Engineer: The target is a bacterial DUF2383 domain-containing protein: MNQEAVTILNDLVETLKDGEKGFSVAAEDTKDATLKTLFSTYSQERAACARELQSLVTSLGGAPEQGGSVAGAAHRGWINLKAAVTGRDDAAILSECERGEDYAKSDYKKALDKTLPQEIRMVVERQYSAILKSHDRVKALRDQRKAASN

The starting design is a 68-residue minibinder: SEETFEEYIERLIEAYEEAKDPDELYDALIAILREAKKYLSKEYAEALAVVILALLKIHIEREKEARQ

This is the structural model for those sequences.
């Protein structure tokens, strides 16, 4: 029971650390001050979510995951390449943020499809809801920026 | 398999040769990397990621040059 929950939580910590770092890169790449603030805020929120799950791992006797994934690091390299080639086009940067958020949504859904102690499930569900909101916001902004450039 | 890393490198090159646009290429290469995580050490997965970024850079720079 605790081993399975620790594994699930640490996989989500990895995903959250990828999100934290991904939004941080997006914040660095955009020249739009409003987007910098939004991306920085989402980065900080992902870091806070990661700390929350890390605390749960520790309370279960596990060793909390500290970092992101190799795939996430590759994605951050891709965000930078795309930004450089497009002249820091915000629609392109937002598209990559949405791609990352889609991956996080899928990981959270898979975690919630497994058996979790109820108190842990409630935390994960709340974080999932926050990710759905940030995903939809990012998608809307991408669509707005794409429409404005036409 | 014993040639697992080299096998994944060959798959990356095949995906590079078949892709028509940078987003399609990205999706194909990342899918290969995520599969490789199941079979390769973190060091080898990181080496694949370096190759992936190199292929993406070459592709997107060629696309940029073609648009000019």
């Amino acid at each position: 029971m605790n081993q399975e929950a620790v594994t699930i939580l640490n996989d989500l910590v990895e995903t959250l650390k990828d999100g934290e770092k991904g939004f941080s890169v997006a914040a660095e790449d955009t020249k739009d001050a409003t987007l910098k603030t939004l991306f920085s805020t989402y980065s900080q929120e992902r870091a806070a979510c990661a700390r929350e799950l890390q605390s749960l791992v520790t309370s279960l006797g596990g060793a909390p995951e500290q970092g992101g994934s190799v795939a996430g690091a590759a994605h951050r390299g891709w965000i930078n390449l795309k930004a450089a080639v497009t002249g820091r086009d915000d629609a392109a940067i937002l598209s990559e943020c949405e791609r990352g958020e889609d991956y996080a949504k899928s990981d959270y859904k898979k975690a919630l499809d497994k058996t979790l102690p109820q108190e842990i499930r409630m935390v994960v569900e709340r974080q999932y809801s926050a990710i759905l909101k940030s995903h939809d916001r990012v998608k809307a902004l991408r669509d707005q920026r794409k429409a404005a450039s036409n | 398999s014993e040639e697992t890393f080299e096998e994944y490198i060959e798959r990356l090159i095949e995906a590079y040769e078949e892709a028509k646009d940078p987003d399609e290429l990205y999706d194909a290469l990342i899918a290969i990397l995520r599969e490789a995580k199941k079979y390769l050490s973190k060091e080898y997965a990181e080496a694949l990621a370096v190759v992936i970024l190199a292929l993406l850079k070459i592709h997107i720079e060629r696309e940029k040059e073609a648009r000019q």

How does it sit?

Analyst: Binder helices 2 and 3 lie against the target's helical stretch from V70 to V85. Binder P22, Y26, L56 and I60 surround target W78, while L33, A45 and E46 meet target V70. Salt bridges reach target E14, K82 and R99. All structures and outcomes here come from computer predictions, not measurements.

Engineer: What does D23Q+Y26L do in the first round?

Analyst: Binder D23 pairs with target K82 and R99, close to the like-charged E96, and Y26 rests against target H75, W78 and R99. The change is predicted to diminish binding. No reliable pose emerges. Losing either the charge or the aromatic ring could be responsible.

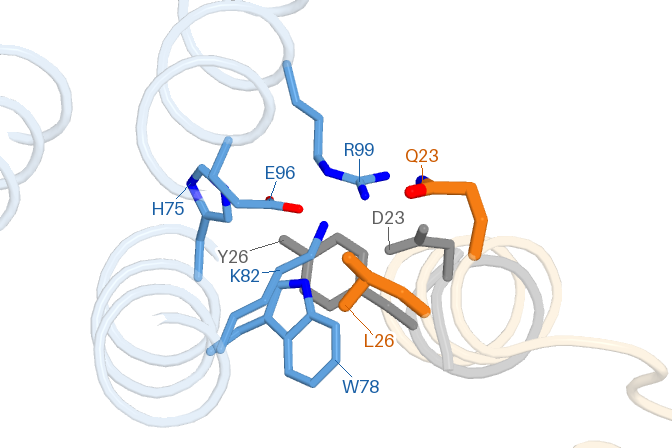
D23Q+Y26L laid onto the earlier pose, with old side chains gray, new ones orange, and target H75, W78, K82, E96 and R99 blue. In every panel, a dashed line is a polar contact in that particular model; the discussion ignores those that don't recur across predictions.

Engineer: And P22I+Y26I?

Analyst: Binder P22 touches target W78, as Y26 does. Computed binding is about level, so the start remains the working design. Both isoleucines touch W78, and I26 keeps target R99 but not H75. Binder D23 loses its bridge to K82, while I30 gains target A74, H75 and Y103, perhaps compensating.

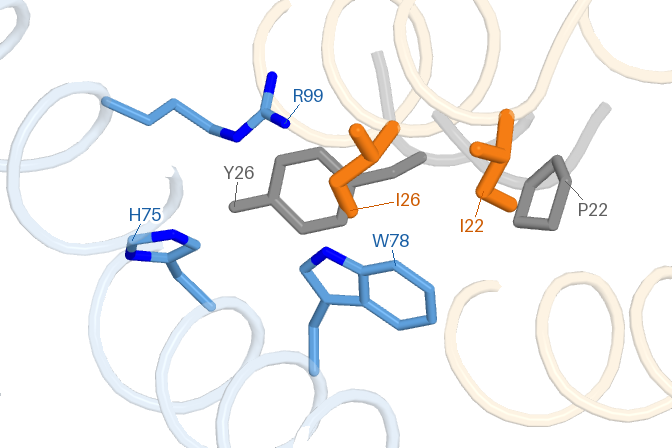
P22I+Y26I beside target H75, W78 and R99.

Engineer: What about I30L+L53A?

Analyst: Binder I30 only grazes target A71 and A74, and L53 lies over target A74 and G77. The modelled interface deteriorates sharply, with no dependable placement. Alanine may be too short to cover those small residues, though I30L could contribute.

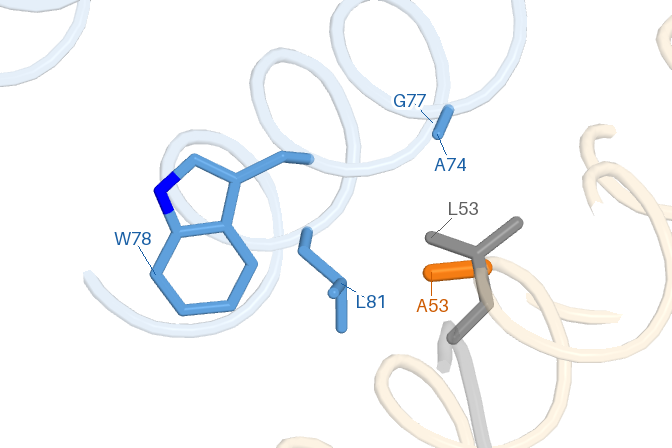
L53A with target A74, G77, W78 and L81.

Engineer: How does D27F fare?

Analyst: Binder D27 forms a salt bridge with target R99. Computed binding goes down steeply, and the pose becomes uncertain. Since this replacement comes alone, it suggests that a ring cannot stand in for the negative charge facing that arginine.

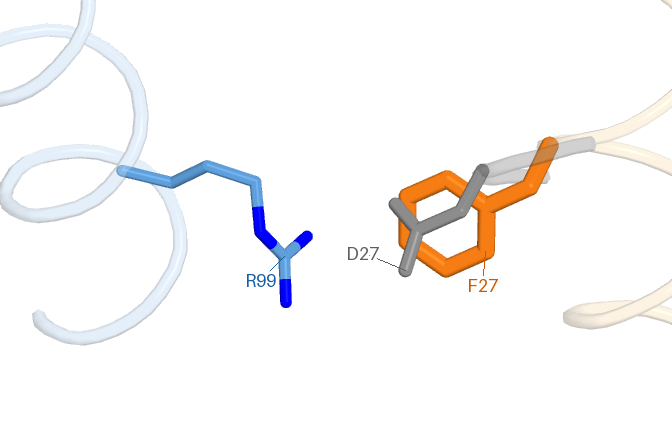
D27F opposite target R99.

Engineer: What happens with L33F+L53Y?

Analyst: Binder L33 sits against target V70 and A71, and L53 against A74 and G77. The variant scores far below the working design and has no trustworthy pose. Aromatic rings may be too bulky where the helices approach closely, but neither replacement is isolated.

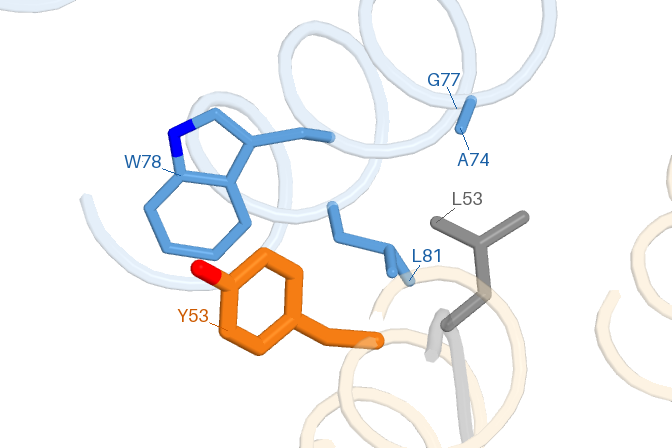
L53Y near target A74, G77, W78 and L81.

Engineer: And I30R+R34N?

Analyst: Binder I30 lightly brushes target A71 and A74, while R34 leans on target Y103. The modelled interaction gets much weaker, leaving the new contacts unclear. Burying a charge beside alanines could be costly, as could shortening the side chain that reaches Y103.

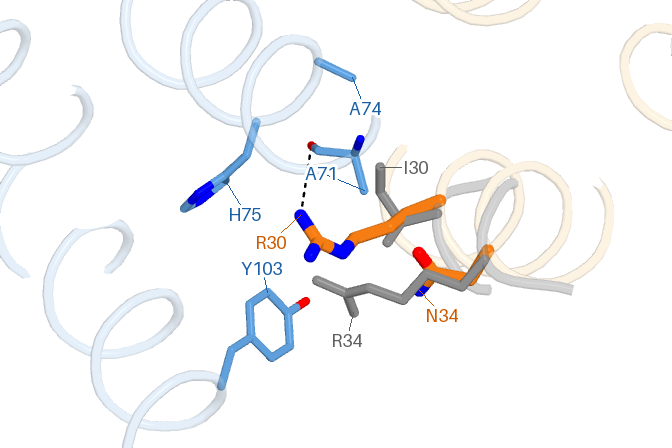
I30R+R34N with target A71, A74, H75 and Y103.

Engineer: What does I30M+I60L give?

Analyst: Binder I30 has only that light contact, and I60 touches target W78 and V85. The pair is predicted to boost binding and becomes the working design. M30 now settles against target A71 and A74, and L60 reaches target L81 as well as W78 and V85. Side chains without a branch next to the backbone may fit more easily here, though the credit cannot be divided.

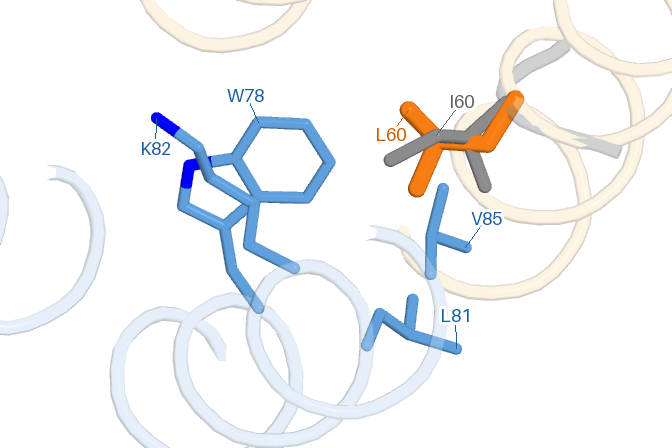
I60L among target W78, L81, K82 and V85.

Engineer: From there, what about L53W+L56I?

Analyst: Binder L53 covers target A74 and G77, and L56 adjoins target W78. The modelled interface deteriorates badly, with no convincing arrangement. Tryptophan may hold the helices apart, or isoleucine's branching may disturb the fit at W78.

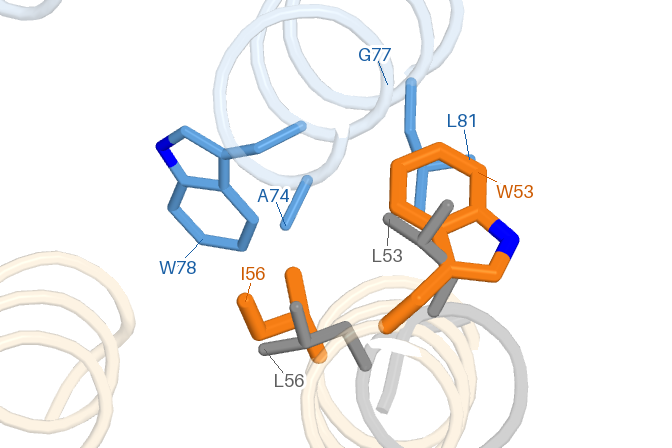
L53W+L56I facing target A74, G77, W78 and L81.

Engineer: And L60Y?

Analyst: Binder L60 contacts target W78, L81 and V85. Computed binding goes down. Tyrosine keeps only V85, while binder P22 loses target W78 and binder L53 loses target A74. The larger ring seems to shift the packing beyond its own position.

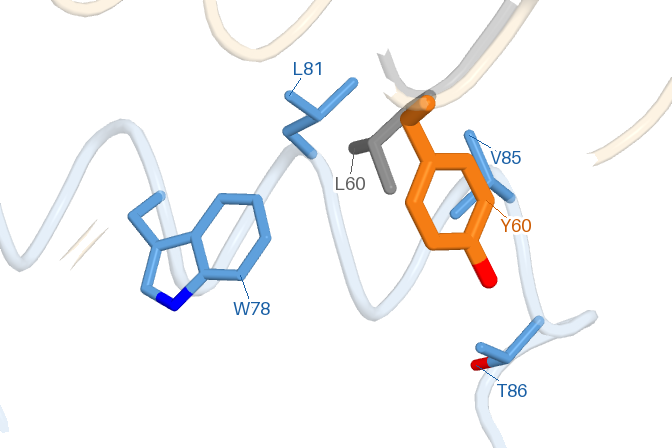
L60Y with target W78, L81, V85 and T86.

Engineer: How does the round with P22S+K57A go?

Analyst: Binder P22 meets target W78, and K57 lies along target L81. This scores far below the working design. Serine and alanine retain those same partners, so the contacts do not explain the drop.

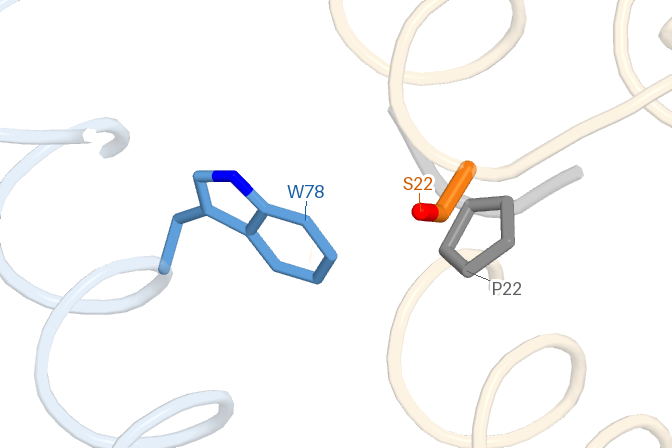
P22S next to target W78.

Engineer: What about L33A?

Analyst: Binder L33 nestles against target V70 and A71. The replacement is predicted to diminish binding greatly, and the binder cannot be placed with confidence. Leucine's nonpolar bulk probably supplies packing that a lone methyl group cannot.

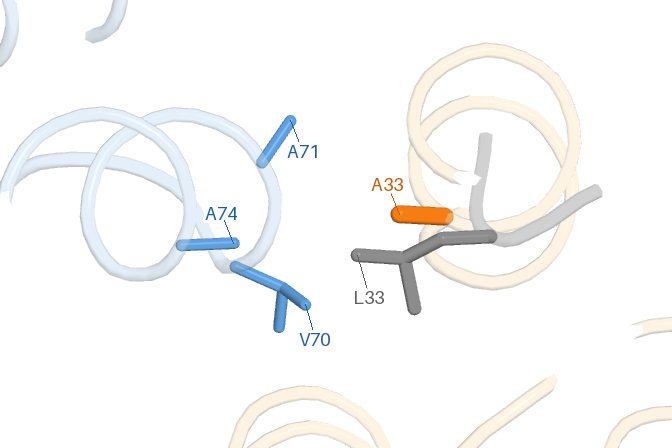
L33A beside target V70, A71 and A74.

Engineer: And L60F?

Analyst: Binder L60 again starts against target W78, L81 and V85. The modelled interaction gets weaker. Phenylalanine keeps those partners, yet binder P22 and L53 lose target W78 and A74 respectively, just as with tyrosine. That points to ring bulk, more than tyrosine's hydroxyl, as the likely problem.

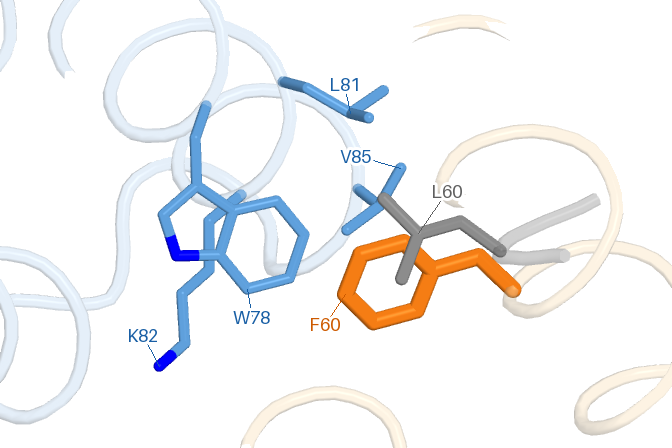
L60F among target W78, L81, K82 and V85.

Engineer: What comes of E10S+A45S?

Analyst: Binder E10, in helix 1, has no lasting contact with the target, and A45 touches target V70. The modelled interface improves, so both replacements join the working design. S10 still has no consistent partner and S45 still meets V70, leaving the gain unexplained. Either could account for it.

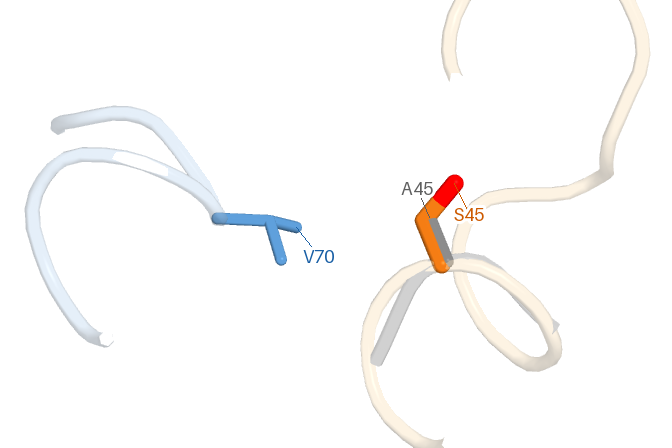
A45S next to target V70.

Engineer: How about E46T+L53E?

Analyst: Binder E46 rests on target V70, and L53 on target A74 and G77. Computed binding goes down heavily, without a credible pose. A carboxylate would find no charge partner on alanine or glycine, making its burial a plausible cause, although E46T may also matter.

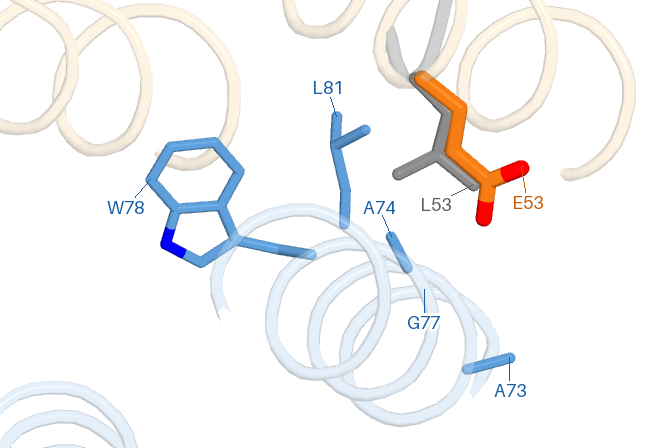
L53E facing target A73, A74, G77, W78 and L81.

Engineer: And S45Q?

Analyst: Binder S45 contacts target V70. The modelled interaction gets stronger, and Q45 is carried forward. Glutamine stays on V70, and binder K42 now reaches that valine too. The longer side chain may help enclose it while leaving the polar amide exposed to water.

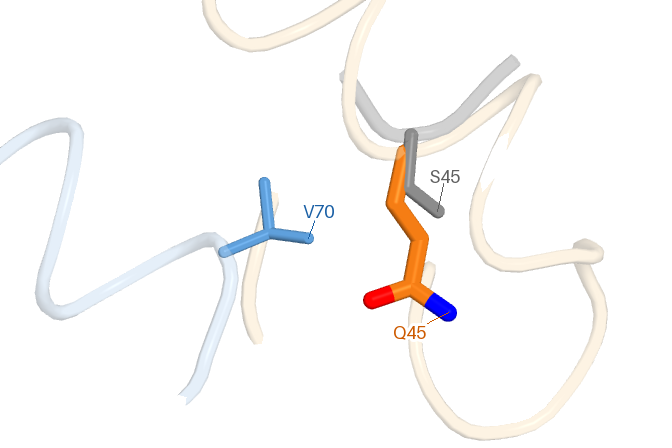
S45Q beside target V70.

Engineer: What does Y26D do?

Analyst: Binder Y26 spreads across target H75, W78 and R99. The variant scores far below the working design. Aspartate hydrogen-bonds to H75, touches W78 and forms a salt bridge with R99. Binder M30 gains target H75, binder K37 pairs with target D11, and binder L53 moves from target A74 and G77 to W78. The added polar contacts apparently cannot repay the lost ring surface and displaced leucine.

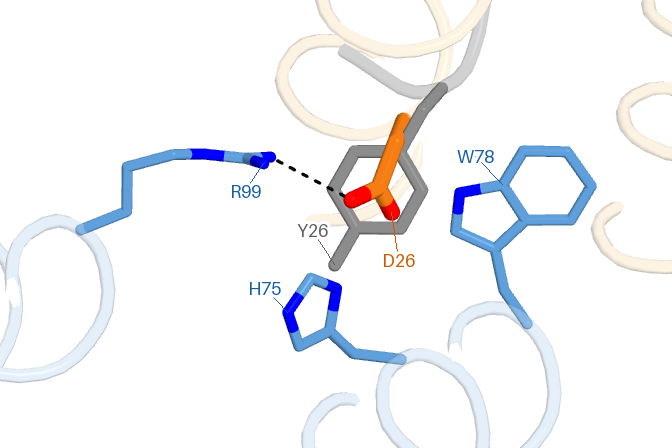
Y26D with target H75, W78 and R99.

Engineer: Which design comes out best overall?

Analyst: The one carrying E10S+I30M+A45Q+I60L, which scores far above the start and has a confidently predicted interface: SEETFEEYISRLIEAYEEAKDPDELYDALMAILREAKKYLSKEYQEALAVVILALLKIHLEREKEARQ

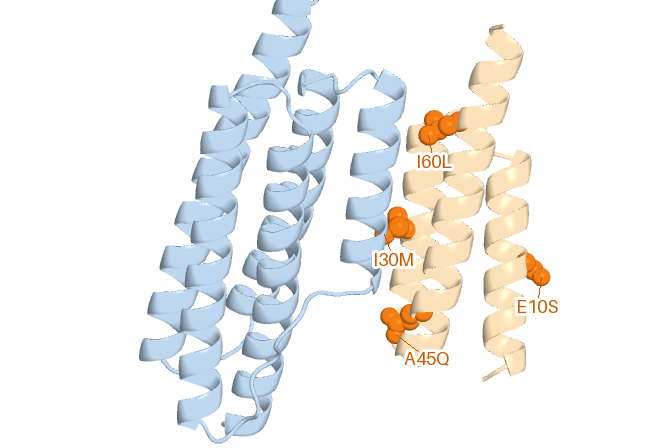
The final complex, with the target pale blue, the binder pale orange and side chains differing from the start as orange spheres.

Engineer: So what does this target want from a binder?

Analyst: The predictions favor snug nonpolar packing along target V70 to V85, flanked by complementary charges. Binder L33 covers target V70 and A71, M30 meets A71 and A74, and L53 lies over A74 and G77. Every variant replacing L53 fares much worse, though each carries a second change. Around target W78, the favored set is binder P22, Y26, L56 and L60, with isoleucines at 22 and 26 tolerated together. Glutamine is preferred over serine at binder 45, joining K42 and E46 around target V70. Acidic binder D23 and D27 face target R99, with D23 also reaching K82, while binder K37 pairs with target E14 and R34 rests on target Y103.

The predictions argue against shrinking binder 33 to alanine, putting aromatic rings at 60, trading the acid at 27 for phenylalanine, or swapping the broad side chain at 26 for aspartate, even when that adds polar contacts.